An arginine on one of the target's helices, its long side chain able both to pair with acids and to lie against nonpolar groups, marks one end of the binding site. The target is an interleukin family protein from Lacertinae lizards, and the binder is a helical minibinder of 74 residues. All structures and binding effects described here are computed predictions, not measurements.

Target sequence: MQVFFSLFLCLLLPPVLGDRFFQFGPCSISMNIHEIRDGFGTIKKVIQARDPIRTASILHPHSLHNFQILDSCCLARSILRFYLDKVFRHCETGSLYINRKISGIANSFLSIEKKFRVCQDENMCNCGEEAINKYHQIIRNYEQMDVTLAAMKALGELDILLNWLEAY

Starting binder: GSSSEEEQAERDRQARFILEAFGKIVEDPDLDAEDLRYIIVDLTNGAEDVEDNPELVAMLEDLIAQAQAKLAAL

Structure prediction before any mutation:
Amino acid sequence: MQVFFSLFLCLLLPPVLGDRFFQFGPCSISMNIHEIRDGFGTIKKVIQARDPIRTASILHPHSLHNFQILDSCCLARSILRFYLDKVFRHCETGSLYINRKISGIANSFLSIEKKFRVCQDENMCNCGEEAINKYHQIIRNYEQMDVTLAAMKALGELDILLNWLEAY
Amino acid sequence: GSSSEEEQAERDRQARFILEAFGKIVEDPDLDAEDLRYIIVDLTNGAEDVEDNPELVAMLEDLIAQAQAKLAAL
Repeated sequence: MQVFFSLFLCLLLPPVLGDRFFQFGPCSISMNIHEIRDGFGTIKKVIQARDPIRTASILHPHSLHNFQILDSCCLARSILRFYLDKVFRHCETGSLYINRKISGIANSFLSIEKKFRVCQDENMCNCGEEAINKYHQIIRNYEQMDVTLAAMKALGELDILLNWLEAY
Repeated sequence: GSSSEEEQAERDRQARFILEAFGKIVEDPDLDAEDLRYIIVDLTNGAEDVEDNPELVAMLEDLIAQAQAKLAAL
């Protein structure tokens, strides 16, 4: 019952209760992307309206979607940690409703990052040069602007991240 | 390795930040029943993420109890 059987099982099973398995190289991750997307959807317009810059991107969706599958585990974990460390904590608003949604999303990210950590601890999460370079590009994009503006922009790009994660 | 201990400490700091944020949210006197039910679900889903740290488990359980008490009072 090797990796081969587990991959076939994930591909043949329908979605169950919103949680789905996603394959990042040898690492199979269970996530409820719909729940996160729904939570973000309730605040998306307000968050994106706070981002005045429409010609720049933290995540660069075009280059993210061209990324090779073998390094995807390392990059995915790195981006989740980026949001936890540098994004959510700089996005507190005057609205307790919006802050609750942000905290819920952060809680989901912490849970998902832990699952990637298990794969890392089992040496299943390869950090090749391409993943390292892409992550450093994201960090440079973040650091080129004011921290509050960069964090709000990155939060507003959550759809880009979710679309990318969902492709695996 | 030594990076494993640093990563656990970082995860605990991230979890504490999230629980402290929920603490501010639970204290809001204007929460309705739907808000409280979502908060309880969010906190319950996070229990596995902190199970290795007794202090964080205690924080999480206290927040759930507070939210449940507020929900029952509505």

The binder's first and second helices lie across a mostly helical surface, with the target's R117 near the binder's N-terminus. Every mutation is in the binder, and each variant is built on and compared with the current lead, initially the starting design.

## Variant 1: D42Q

D42Q ranks worse than the starting design. Binder D42 makes a backbone hydrogen bond with target N107 but sits near the like-charged E35. Glutamine should remove that repulsion, yet the variant has no reliably predicted binding mode, so the cause of the drop cannot be traced.

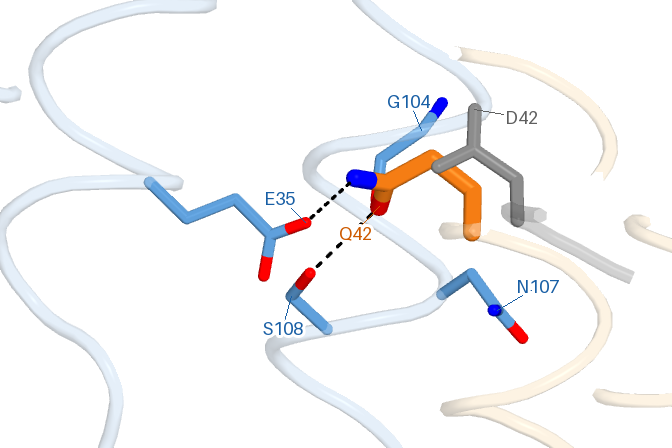
D42Q near target E35, G104, N107 and S108, with the old side chain gray, the new one orange and target residues blue. These views use one predicted model apiece and draw its polar contacts as dashes; the text counts only contacts that most of the models share.

## Variant 2: L43F + E48D

L43F + E48D also ranks lower. On the binder's second helix, L43 only grazes target N107, and E48 makes a backbone hydrogen bond with K114. With one side chain enlarged and the other shortened, the placement of the binder becomes uncertain, and neither mutation can be singled out.

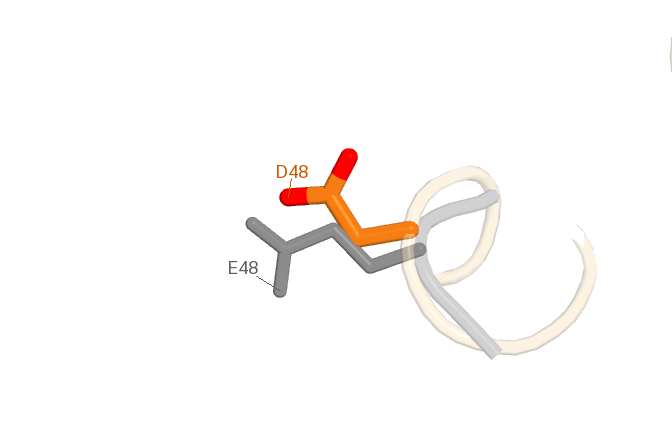
E48D, with the variant laid onto the earlier design's pose and no target residue close enough to draw.

## Variant 3: S4D + Y38E

S4D + Y38E far outperforms the starting design in silico and becomes the current lead. Binder Y38 rests against target R100, whereas E38 forms salt bridges with both R100 and K101, a natural match for this basic patch. At the N-terminus, S4 hydrogen-bonds to target R117, while D4 sits near the like-charged D121. The chemistry points to Y38E as the source of the gain, though the mutations are not tested apart.

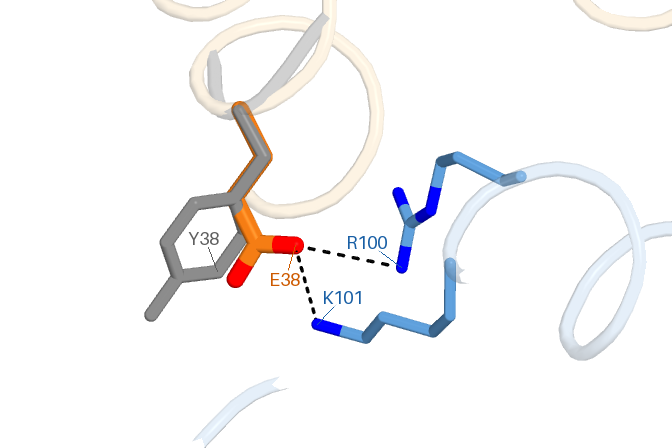
Y38E beside target R100 and K101, with the old binder laid onto the new pose.

## Variant 4: D4I

D4I ranks about level with the current lead, so D4 stays. Isoleucine removes the charge near target D121 but finds no lasting contact of its own. The acid at binder position 4 thus seems dispensable, which fits the idea that E38 matters more.

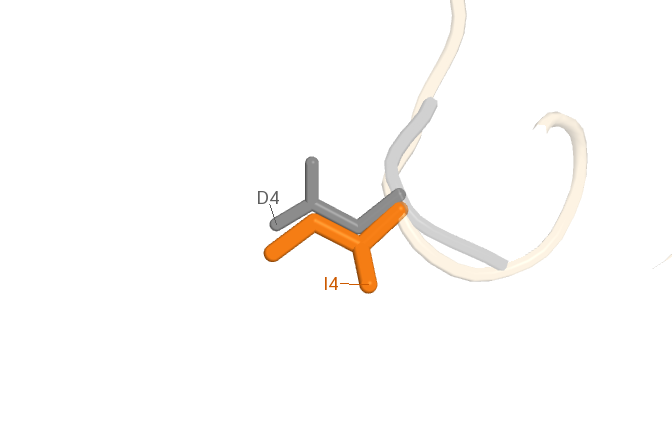
D4I, with no target residue close enough to draw.

## Variant 5: R11M + E38K

R11M + E38K underperforms in silico. Binder R11 lies along target L110, K114 and R117, hydrogen-bonds to the L110 backbone and pairs with E113, though its charge is close to that of R117. M11 keeps only the packing against L110 and K114. K38 gives up the salt bridges to R100 and K101 for one with target E35. Reversing the charge beside a basic patch is a plausible cost, but the effect of methionine cannot be separated from it.

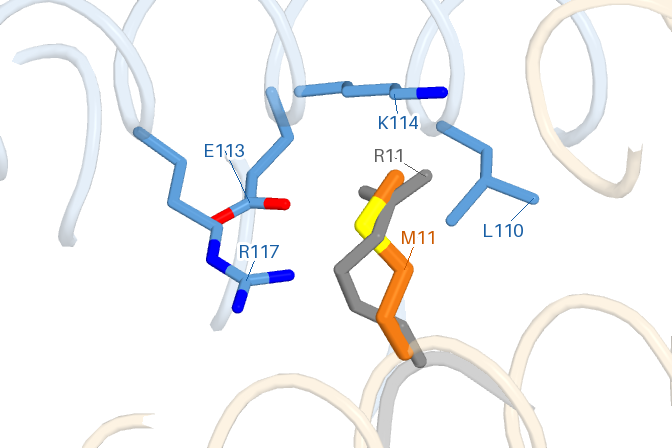
R11M among target L110, E113, K114 and R117.

## Variant 6: F17Y

F17Y leaves the ranking essentially unchanged and is not kept. Binder F17 leans on the target loop residues F88 and R89. Tyrosine loses F88 but stays against R89 and adds a hydrogen bond to it, while binder I25 picks up target N99. These exchanges appear to balance.

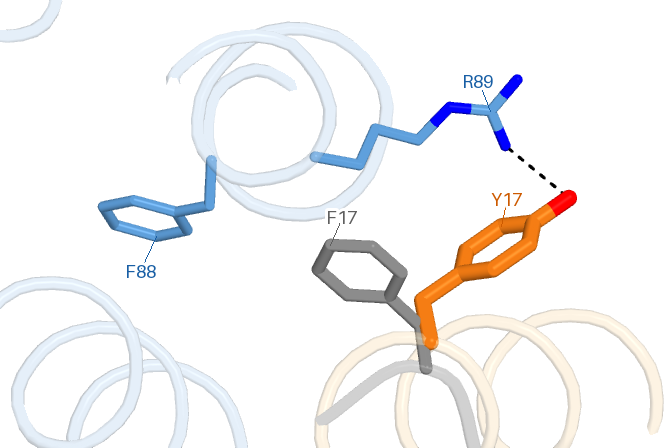
F17Y next to target F88 and R89.

## Variant 7: E7H + F22E

E7H + F22E ranks far worse. In the current lead, binder E7 forms salt bridges with target R77, R81 and R117, and F22 sits against S103. The variant removes an acid from an arginine cluster and puts a charge at a packing position. Either could be costly, but the complex is too uncertain to show new contacts.

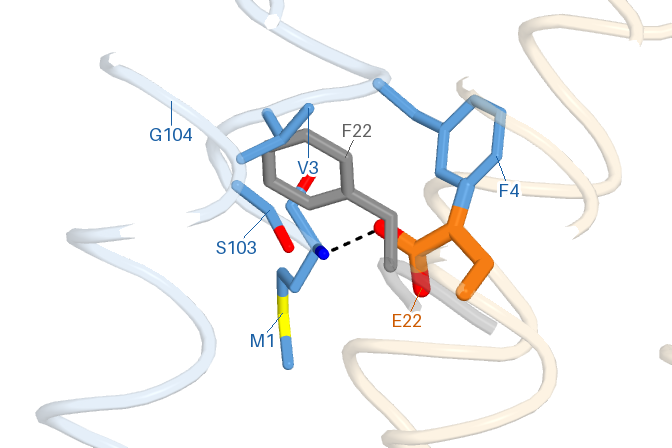
F22E with target S103 and G104, along with M1, V3 and F4.

## Variant 8: K24H

With K24H alone, the design ranks far lower. Binder K24, late in the first helix, forms a salt bridge with target E92, and histidine holds no stable contact. Being shorter and mostly uncharged, it probably cannot replace lysine as a partner for this loop acid.

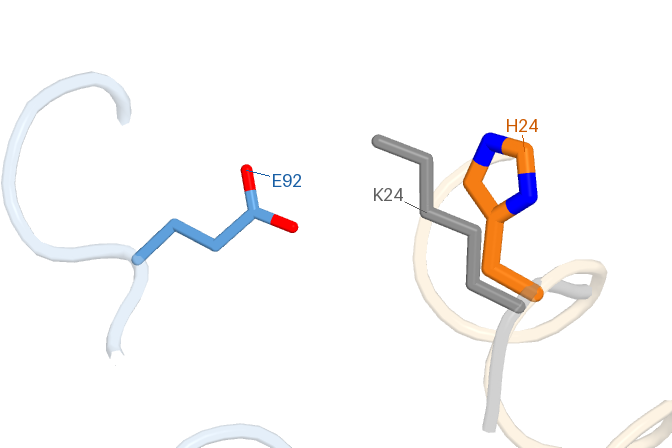
K24H opposite target E92.

## Variant 9: D49E

D49E ranks worse. Binder D49 rests on target S111, and the longer glutamate touches L110 as well. The added contact brings no benefit, perhaps because it places a charged side chain against a leucine.

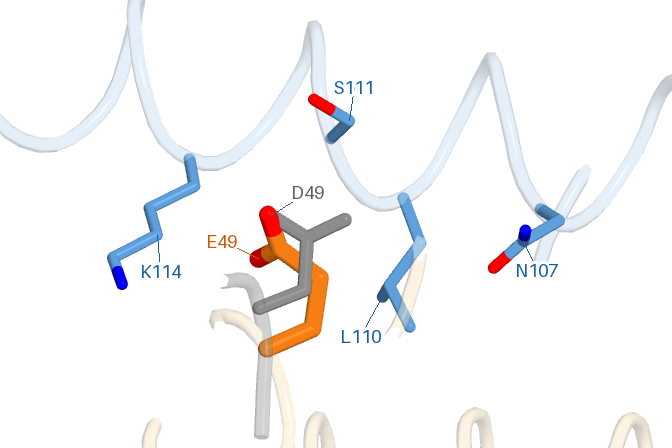
D49E near target N107, L110, S111 and K114.

## Variant 10: A21P

A21P underperforms in silico by a wide margin. Alanine and proline both just brush target S103, but contacts shift along the binder's first helix. E10 loses its salt bridge to target R81, Q14 leaves L84 and F17 leaves F88, while A15 gains L110 and I18 gains L84. Proline lacks the amide hydrogen a helix needs, so it probably distorts this one.

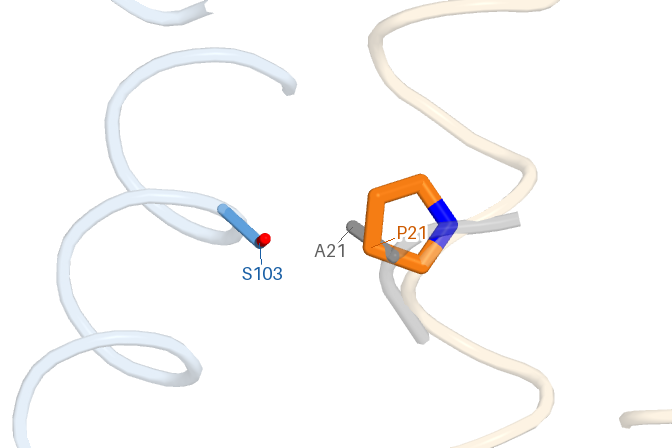
A21P beside target S103.

## Variant 11: F17M + E48D

F17M + E48D ranks far lower than the current lead. Binder M17 touches target R89 but not F88, and D48 retains the backbone hydrogen bond with K114. Tyrosine also loses F88 without penalty, so that contact alone is a weak explanation. The missing ring may matter, or the cost may lie with E48D, which appears in another lower-ranked pair.

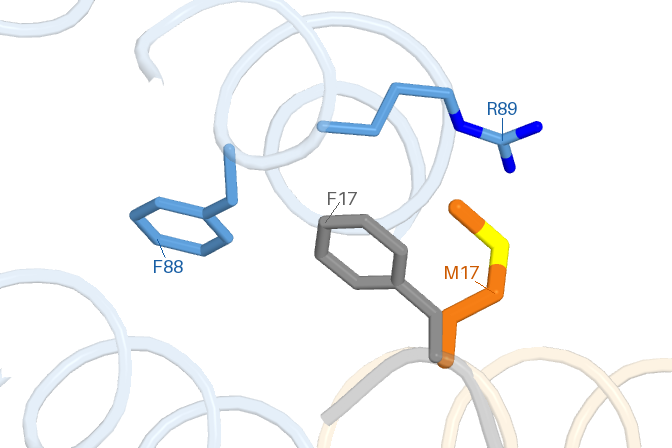
F17M next to target F88 and R89.

## Variant 12: F17P + N45K

F17P + N45K ranks worse. Binder P17 loses target F88 and scarcely reaches R89. On the second helix, K45 forms a salt bridge with target E35, which N45 only skims. Losing the ring and placing proline in a helix may outweigh the new charge pair, although neither mutation is isolated.

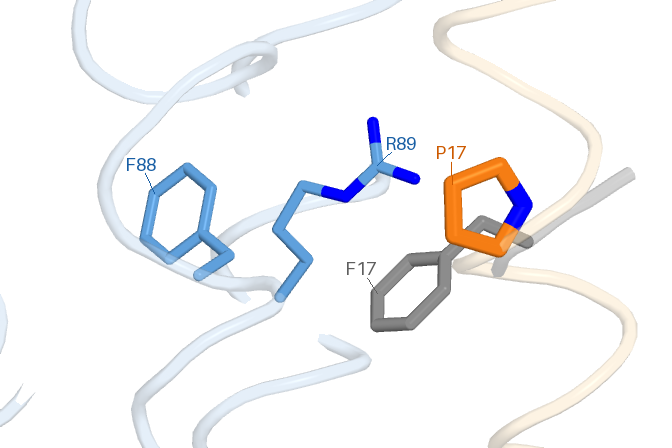
F17P by target F88 and R89.

## Variant 13: E61Q

E61Q makes no real difference to the ranking and is set aside. Neither side chain, on the binder's third helix, keeps a regular contact with the target. The salt bridge from binder E10 to target R81 disappears here too, suggesting that it is not essential.

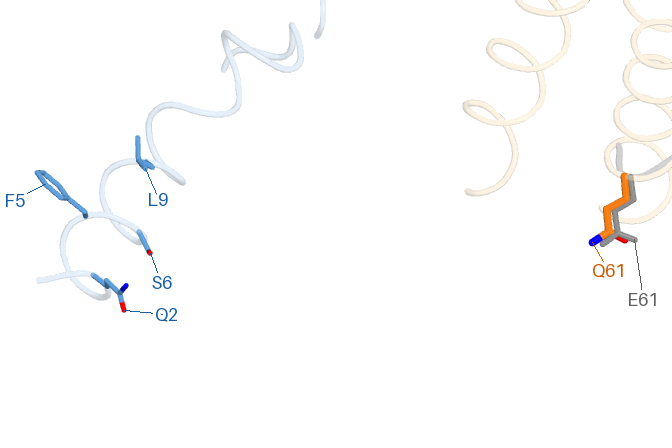
E61Q with target Q2, F5, S6 and L9.

## Variant 14: A15L

A15L ranks far worse. Binder A15 lightly touches target L110, and leucine packs against it more fully. However, binder R11 comes off target R117 and sits near the like-charged K114, and E10 loses R81. The extra bulk seems to disturb its neighbours, suggesting that position 15 has little room.

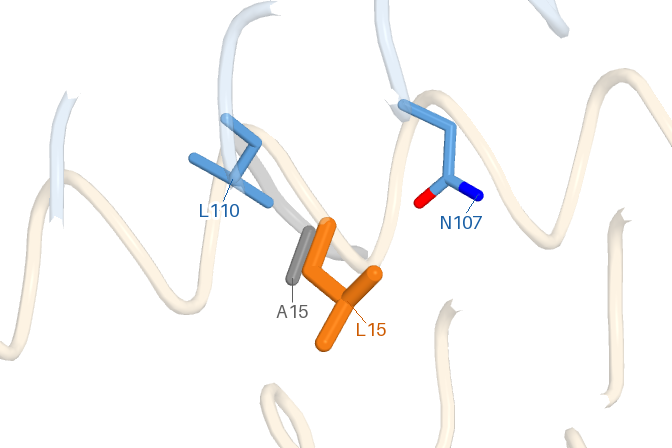
A15L facing target N107 and L110.

## Variant 15: R11F

R11F ranks far better and becomes the current lead. Phenylalanine gives up binder R11's hydrogen bond to target L110 and salt bridge to E113, but keeps the packing on L110 and K114 and removes the positive charge beside R117. A flat, neutral ring likely suits the leucine and the aliphatic stem of the lysine. Methionine touches the same residues, but any benefit may be masked by the accompanying E38K.

Elsewhere, binder D49 gains a hydrogen bond to target S111 and takes over from E48 the backbone hydrogen bond with K114, while F17 loses F88.

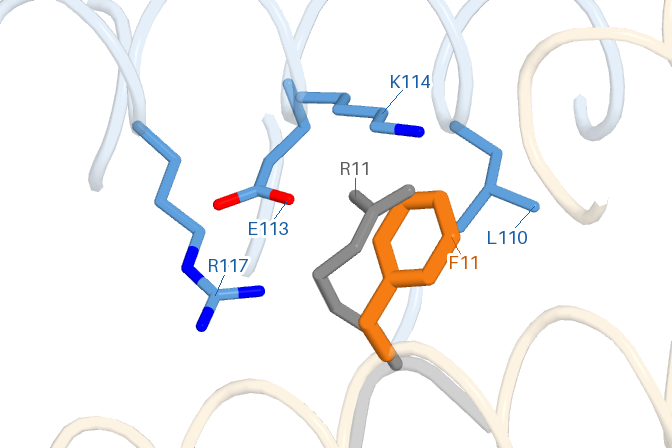
R11F among target L110, E113, K114 and R117.

## Variant 16: Q14N

Q14N outperforms the current lead in silico and replaces it. Both amides lie against target L84, but the shorter asparagine hydrogen-bonds to R89 instead of D85. Binder F17 also regains target F88, so the gain may reflect a closer fit to this loop.

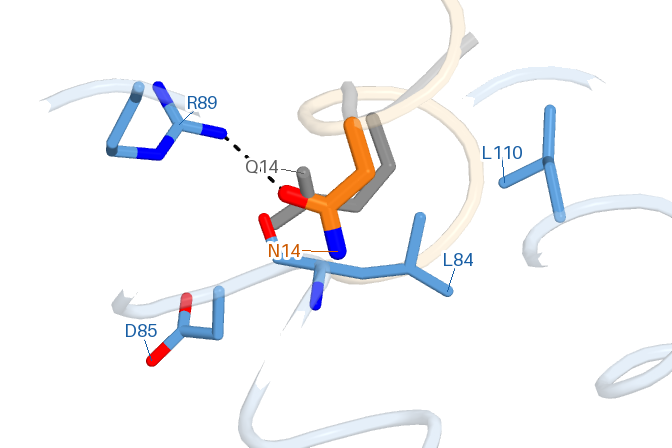
Q14N with target L84, D85, R89 and L110.

## Variant 17: I18V

I18V ranks about the same, and I18 is retained. Both side chains nestle against target A106, N107 and L110, and in the variant binder A15 also settles on L110. This patch appears to accept either branched hydrophobic residue.

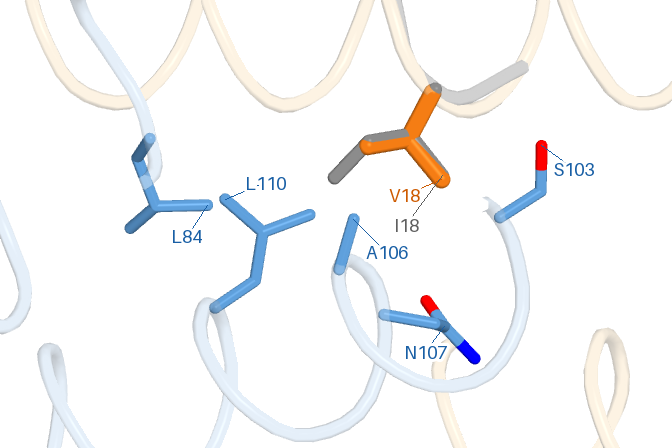
I18V near target L84, S103, A106, N107 and L110.

## Variant 18: E7V + F11K

E7V + F11K ranks far lower. Binder V7 merely lies against target R117, losing E7's salt bridges to R77, R81 and R117 along with its proximity to the like-charged D121. K11 replaces the ring's packing with a positive charge near K114 and R117. Binder D4 and Q8 also lose their hold on R117. Both mutations plausibly clash with the needs of this basic surface, and their shares are unknown.

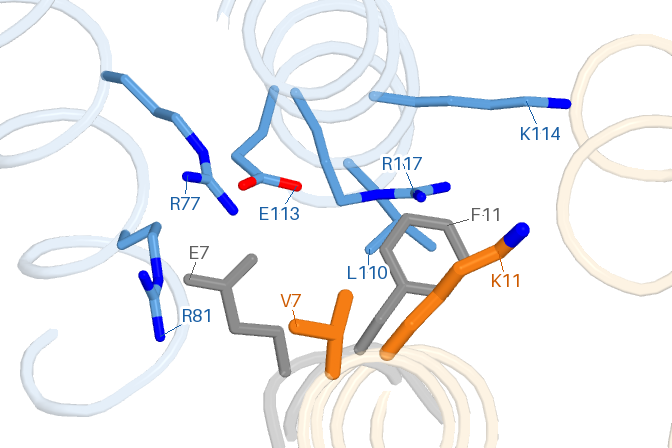
E7V + F11K among target R77, R81, L110, E113, K114 and R117.

## The final design

The best design is variant 16, carrying S4D + R11F + Q14N + Y38E. It ranks far better than the start, and its interface is predicted with confidence.

Final binder: GSSDEEEQAEFDRNARFILEAFGKIVEDPDLDAEDLREIIVDLTNGAEDVEDNPELVAMLEDLIAQAQAKLAAL

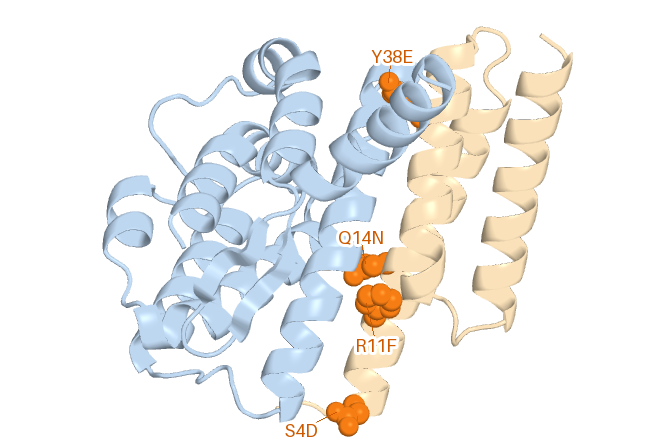
The final complex, with the target pale blue, the binder pale orange and side chains that differ from the start as orange spheres.

## What the target wants

The predictions favor charges matched to both ends of the site. Binder E7 serves target R77, R81 and R117, and binder D35 and E38 serve the R100 and K101 patch, although the evidence for positions 7 and 38 comes from paired mutations. Binder K24 opposite target E92 is supported by a single substitution.

Between these ends, the predictions favor phenylalanine at binder position 11 against target L110 and K114, asparagine at 14 by L84 and R89, an aromatic ring at 17, and isoleucine or valine at 18. F22 stays against target S103, and aspartate is preferred to glutamine at 42 and to glutamate at 49. Positions 4 and 61 tolerate the changes tried.

The predictions disfavor positive charge at binder positions 11 and 38, bulk at 15 and proline within the first helix. An added contact does not by itself improve predicted binding, particularly when it disturbs those around it.